The target was an ATP-binding protein from Bacillaceae, with the sequence: MKASIEANIRHPRELRDVRRKYSPYLSKYYGNDQLLVDASITEAVRNAWVHGHHERTDYPVLLKIHFLHKRLLVRIYDHGDGFDWRPYQVTGDVKHWFPSVEDLDESGRGITLMLRVMDVLRYNEKGNECLLMKKYLNQE

The starting design was a helical minibinder of 80 residues: HLTVAEINDRIRKFMDKVFDALEEIAKKSKTKDEFRKKGNALIEKTKEFFGKLPLSEESKNLVKNLSYNLEMFVDYQASQ

The site lay mainly on the target's β-strands, where a hydrophobic patch of Leu73, Val120, Leu131 and Met133 was bordered by charged residues, including Arg71, Arg75, Arg122, Glu129 and Lys135. An adjoining target loop carried Leu68, His69 and Lys70. Helix 1 of the binder faced this loop, while helix 3 lay against the strands. All structures and outcomes described here were computed, and none was checked by experiment. Each variant was made from the incumbent, the best design up to that point, and compared with it.

The first variant, D20Q, altered a helix 1 aspartate that formed salt bridges with target Lys70 and Arg71. Predicted affinity decreased, and the complex could not be modelled reliably. Glutamine can hydrogen-bond but carries no charge, so it probably offered less to these basic side chains.

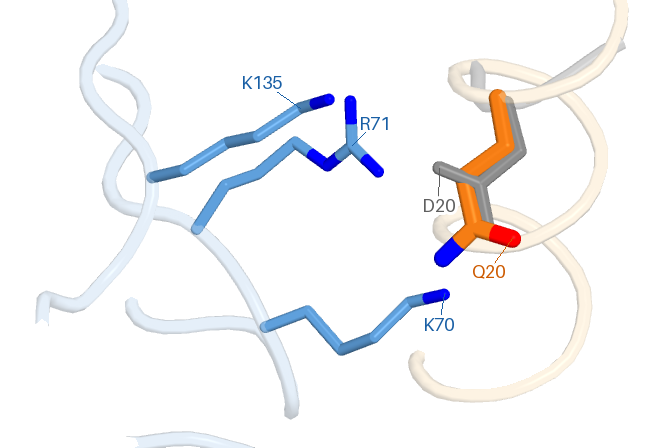
D20Q laid onto the incumbent's pose, with the old side chain in gray, the new one in orange, and target Lys70, Arg71 and Lys135 in blue. Throughout, dashed lines are the polar contacts of just the one model drawn; the text counts only contacts that most of the models share.

D16I replaced an aspartate one helical turn away. Binder Asp16 rested against the target loop from Leu68 to Lys70, hydrogen-bonded to the backbone of His69 and Lys70, and held Arg71 through a salt bridge and a backbone hydrogen bond. The variant came out behind in the prediction, without a dependable binding geometry. An isoleucine side chain can neither accept hydrogen bonds nor pair with arginine, which may explain the loss.

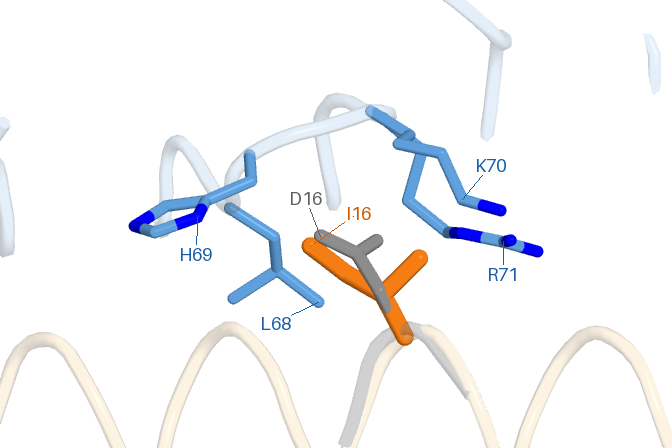
D16I superimposed on the incumbent's pose, beside target Leu68, His69, Lys70 and Arg71.

In D9L/N65H, the replaced binder residues were Asp9, which grazed target His69, and Asn65 of helix 3, which hydrogen-bonded to target Lys64 and made a backbone hydrogen bond with Arg75. The pair was predicted to be deleterious. No trustworthy arrangement emerged, and the effect could not be assigned to either replacement.

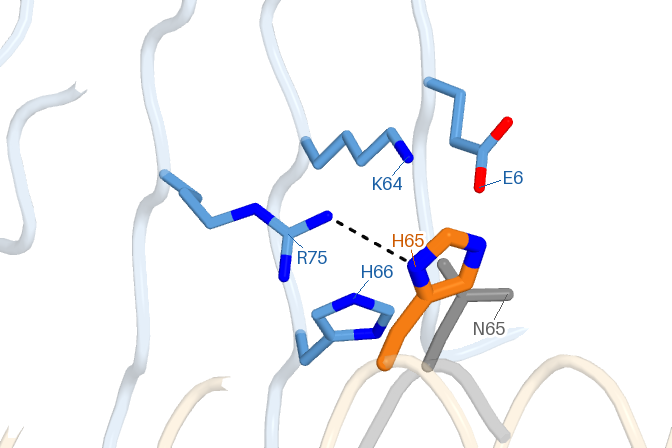
The N65H replacement with target Glu6, Lys64, His66 and Arg75.

D20I/A78S changed the binder's partner for target Lys70 and Arg71, together with a helix 3 alanine that had no persistent target contact. The combination was expected to hurt, and the binder's placement was uncertain. Loss of the negative charge was a plausible cause, as with D20Q, although the serine may have contributed.

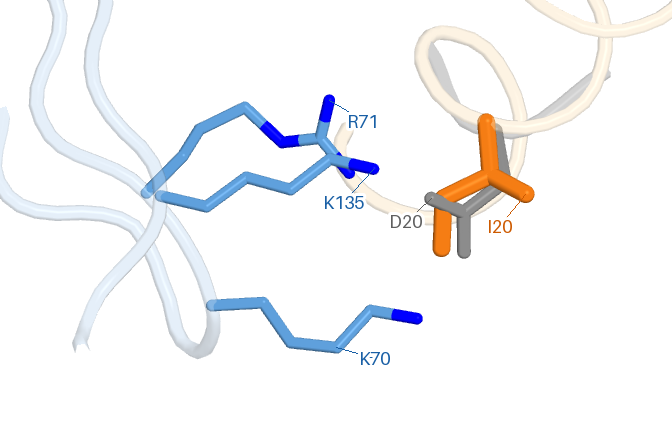
D20I laid onto the incumbent's pose, near target Lys70, Arg71 and Lys135.

F19H exchanged the helix 1 phenylalanine that nestled among target Leu68, Arg71, Leu73 and Met133. Predicted affinity fell, and no well-defined complex was obtained, so the starting design remained the incumbent. The smaller, more polar histidine ring was probably a poor match for this largely hydrophobic surface.

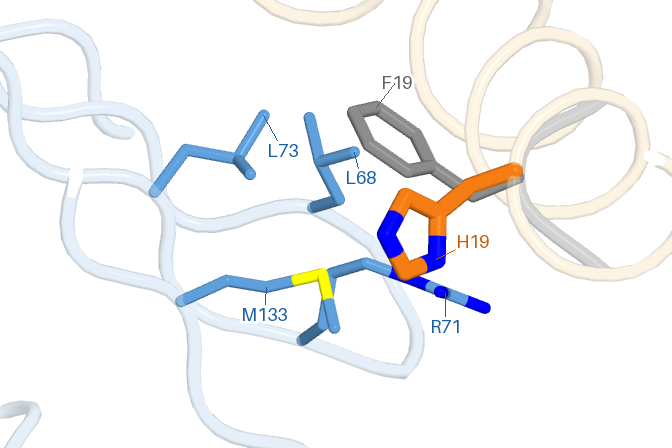
F19H overlaid on the incumbent's pose, among target Leu68, Arg71, Leu73 and Met133.

R12G removed a helix 1 side chain that hydrogen-bonded to target Ser4 and leaned on Leu68. The modelled interface improved greatly, and this variant became the incumbent. Gly12 itself only brushed target Met1, Leu68 and His69, but binder Asn8 and Asp9 gained hydrogen bonds with the backbone of target Met1. Although glycine usually destabilizes a helix, removing the bulky arginine may have let the target's N-terminus settle against the binder.

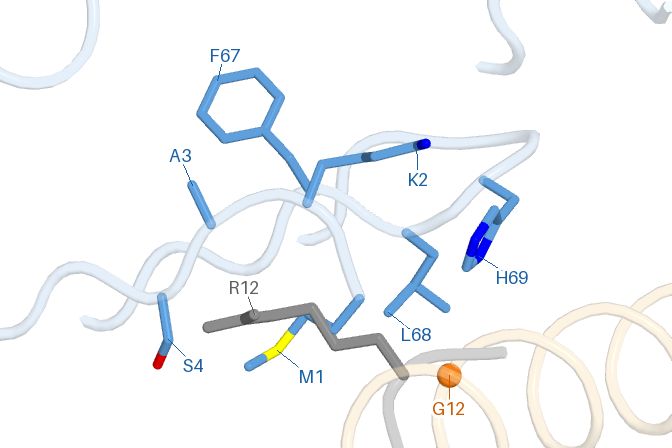
R12G with target residues Met1 to Ser4 and Phe67 to His69.

On this background, S29G/Q77E changed a binder loop serine with no lasting target contact and a helix 3 glutamine that lay against target Arg122. The variant fell behind in the prediction. Neither new residue engaged the target steadily. A more flexible loop or the added charge could have been responsible, but the contacts did not settle the matter.

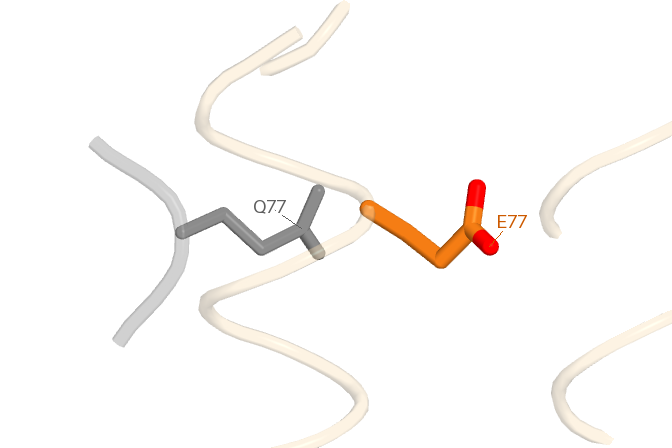
Q77E with the earlier binder laid onto the new pose and no target residue near enough to be drawn.

A26I enlarged a helix 1 alanine that touched target Val94. The replacement was predicted to be neutral and was not retained. Ile26 found no steady partner, and binder Gln77 lost its contact with target Arg122, suggesting that neither of these peripheral contacts mattered much.

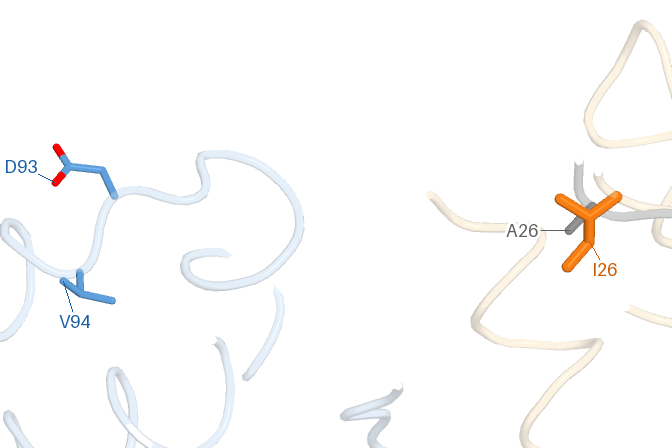
A26I near target Asp93 and Val94.

E23Y replaced the helix 1 glutamate that formed salt bridges with target Arg71 and Lys135. Predicted affinity decreased sharply. The tyrosine lay against target Met133 and Lys135, but this packing apparently could not compensate for the lost charge pairing on such a basic part of the site.

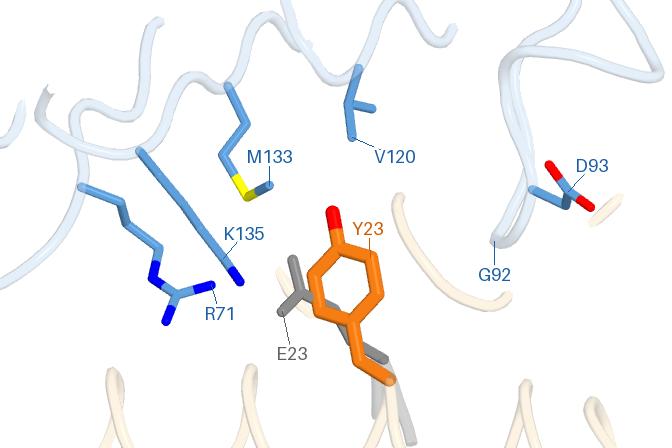
E23Y with surrounding target residues, including Arg71, Met133 and Lys135.

D16Y put an aromatic ring in place of the binder aspartate that bonded to the backbone of target His69 and Lys70 and paired with Arg71. It was predicted to be strongly deleterious and yielded no reliable model of the complex. Tyrosine lacked the charge and was probably too large to fit against the loop.

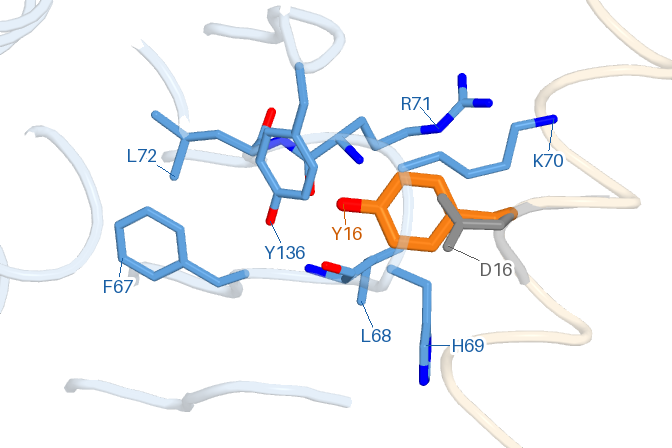
D16Y laid onto the incumbent's pose, with target Phe67 to Leu72 and Tyr136.

D16E lengthened the same aspartate by one methylene group, leaving a carboxylate to face the target loop and Arg71. The modelled interface deteriorated markedly. Glu16 kept the salt bridge and the bonds to the loop backbone, though not the backbone hydrogen bond with Arg71. On helix 3, binder Asn65 gained packing against target Lys64, while binder Met72 and Gln77 parted from target Asn124 and Arg122, respectively. Charge alone thus seemed insufficient, perhaps because the longer side chain could be accommodated only by shifting the binder.

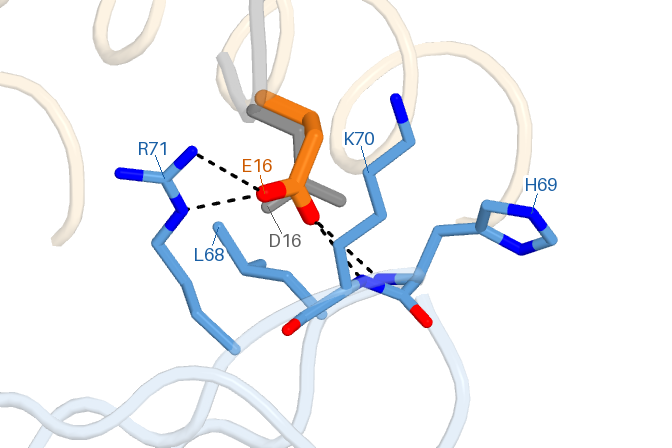
D16E beside target Leu68, His69, Lys70 and Arg71.

K30R exchanged one basic residue for another at a binder loop position with no regular target contact. Predicted affinity was essentially unchanged, and the incumbent stood. The arginine likewise stayed free of the target. Binder Asn65 gained packing against target Lys64 and binder Gln77 lost target Arg122, so these same shifts were unlikely to explain the D16E result.

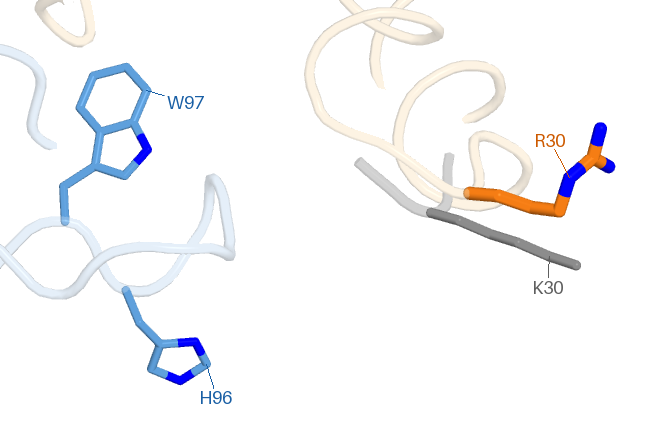
K30R with target His96 and Trp97.

Y68R replaced a helix 3 tyrosine that lay against target Arg75 and Glu129 and hydrogen-bonded to the latter. Predicted affinity increased, and the replacement was carried forward with R12G. Arg68 still rested on target Arg75 and now formed a salt bridge with Glu129, while binder Met72 lost its contact with Arg75. The ion pair presumably outweighed the cost of bringing two arginines together.

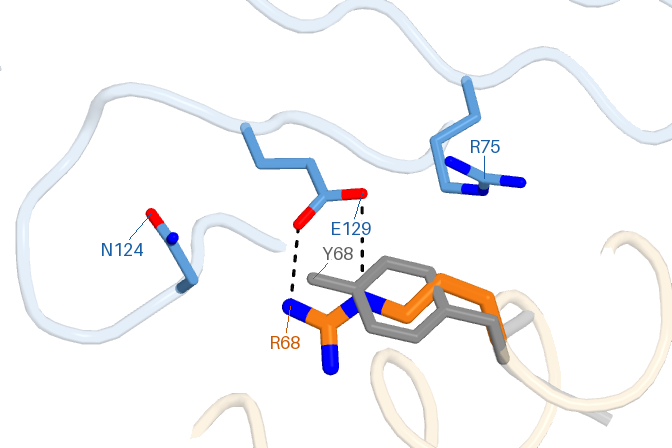
Y68R with target Arg75, Asn124 and Glu129.

D16Q/M72R altered both contacting helices. Binder Asp16 held the target loop and Arg71, and binder Met72 spread across target Tyr123, Asn124, Glu129, Cys130 and Leu131. The variant came out far behind in the prediction, with no credible docked arrangement. Earlier results at position 16 made the glutamine a likely contributor, but placing a charge near target Leu131 may also have been costly.

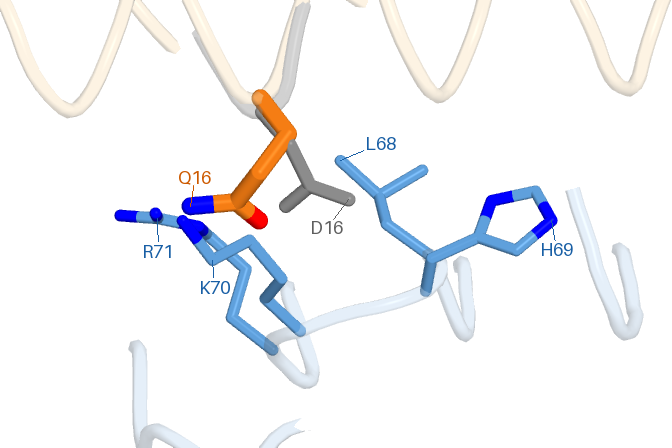
D16Q superimposed on the incumbent's pose, beside target Leu68, His69, Lys70 and Arg71.

L66T changed a helix 3 leucine seated against target His66 and Leu68. The replacement was expected to hurt considerably. Thr66 made only glancing contact with target Met1 and His66, and that histidine gained a hydrogen bond with binder Asn69 while losing its packing with binder Asn65. The short, polar threonine probably left hydrophobic surface uncovered, and its β-branched shape is also less suited to a helix.

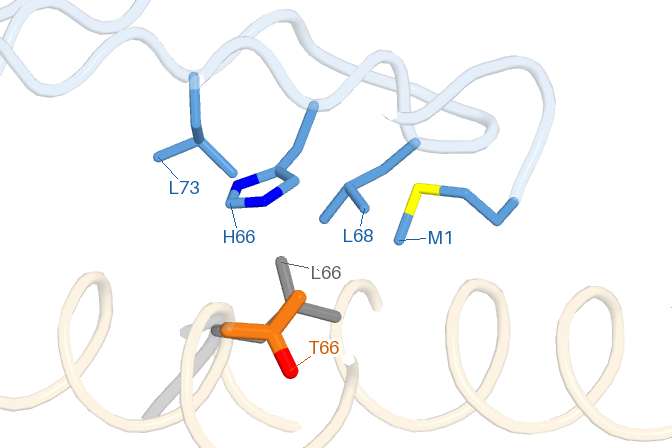
L66T among target Met1, His66, Leu68 and Leu73.

D20W/N69V replaced the binder aspartate paired with target Lys70 and Arg71, along with a helix 3 asparagine that touched target Leu73 and Leu131 and hydrogen-bonded to Arg75. Predicted affinity dropped steeply. Trp20 scarcely reached Arg71, and Val69 kept the leucine contacts without the hydrogen bond. Binder Asn65 also lost its hydrogen bonds to target Arg75, while binder Met72 traded contact with target Tyr123 for Arg75. Polar losses on either helix could have accounted for the result.

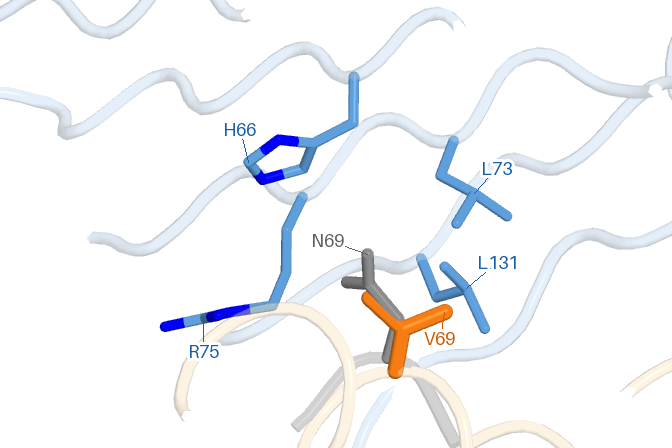
The N69V replacement with target His66, Leu73, Arg75 and Leu131.

F35L/Y76W changed a helix 2 phenylalanine without sustained target contact and a helix 3 tyrosine that lay on target Arg122. The pair was predicted to be beneficial, and both replacements entered the incumbent. Trp76 covered target Val120 as well as Arg122, and binder Phe19 regained contact with target Leu68, although binder Arg36 now approached the like-charged Arg122. The larger indole may have extended the hydrophobic contact, but its effect was not separated from that of Leu35.

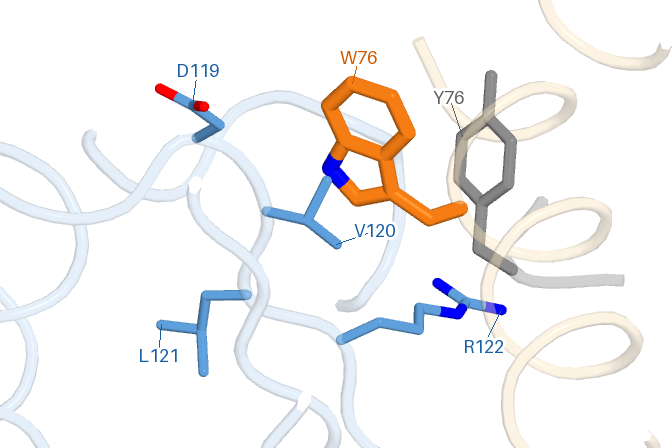
Y76W with the earlier binder laid onto the new pose, beside target Asp119, Val120, Leu121 and Arg122.

R68N shortened the binder arginine that paired with target Glu129 and lay against the similarly charged Arg75. The modelled interface deteriorated, and the incumbent was kept. Asn68 only skimmed Arg75, and the salt bridge was gone. Binder Asn61 and Asn65 also lost hydrogen bonds to target Glu6, while binder Arg36 moved clear of target Arg122. Relief from like-charge contacts apparently did not repay the lost polar interactions.

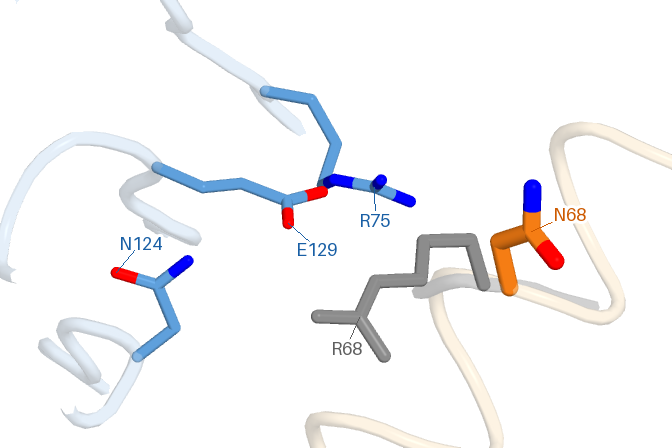
R68N with target Arg75, Asn124 and Glu129.

The best design overall was R12G/F35L/Y68R/Y76W, which came out far ahead of the start in the prediction and had a confidently modelled interface. Its sequence was: HLTVAEINDRIGKFMDKVFDALEEIAKKSKTKDELRKKGNALIEKTKEFFGKLPLSEESKNLVKNLSRNLEMFVDWQASQ

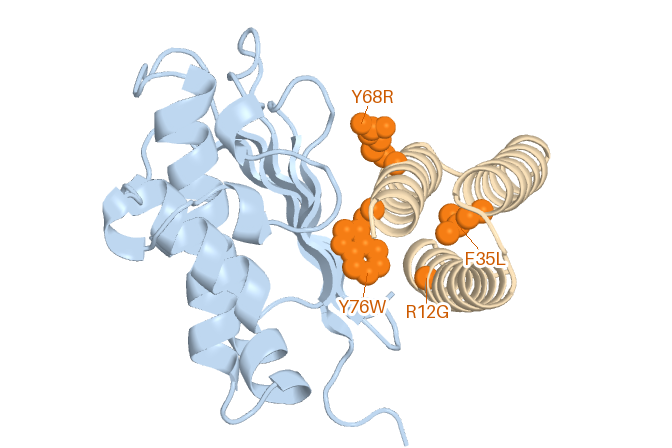
The final complex, with the target in pale blue, the binder in pale orange and the side chains that differ from the start as orange spheres.

Taken together, the predictions favored a binder whose helix 1 presented Asp16, Asp20 and Glu23 to the basic target residues Lys70, Arg71 and Lys135. Position 16 appeared to need aspartate's short reach to the loop backbone as well as its charge, since even glutamate fared much worse. Large hydrophobic side chains were preferred at binder Phe19 and Leu66, both next to target Leu68. At binder position 12, glycine was strongly favored over arginine, probably because it left room for the target's N-terminus.

On helix 3, the predictions favored a long, positive side chain at position 68 that could reach target Glu129. The best design also kept Asn65 and Asn69 as hydrogen-bond partners of target Arg75 and covered the strands with Met72, Phe73 and Trp76, though none of these positions was varied alone and the tryptophan was favored only in company with Leu35. The changes to avoid, according to the models, were neutralizing those acidic residues of helix 1, lengthening Asp16, and placing smaller, polar side chains at binder positions 19, 66 or 68.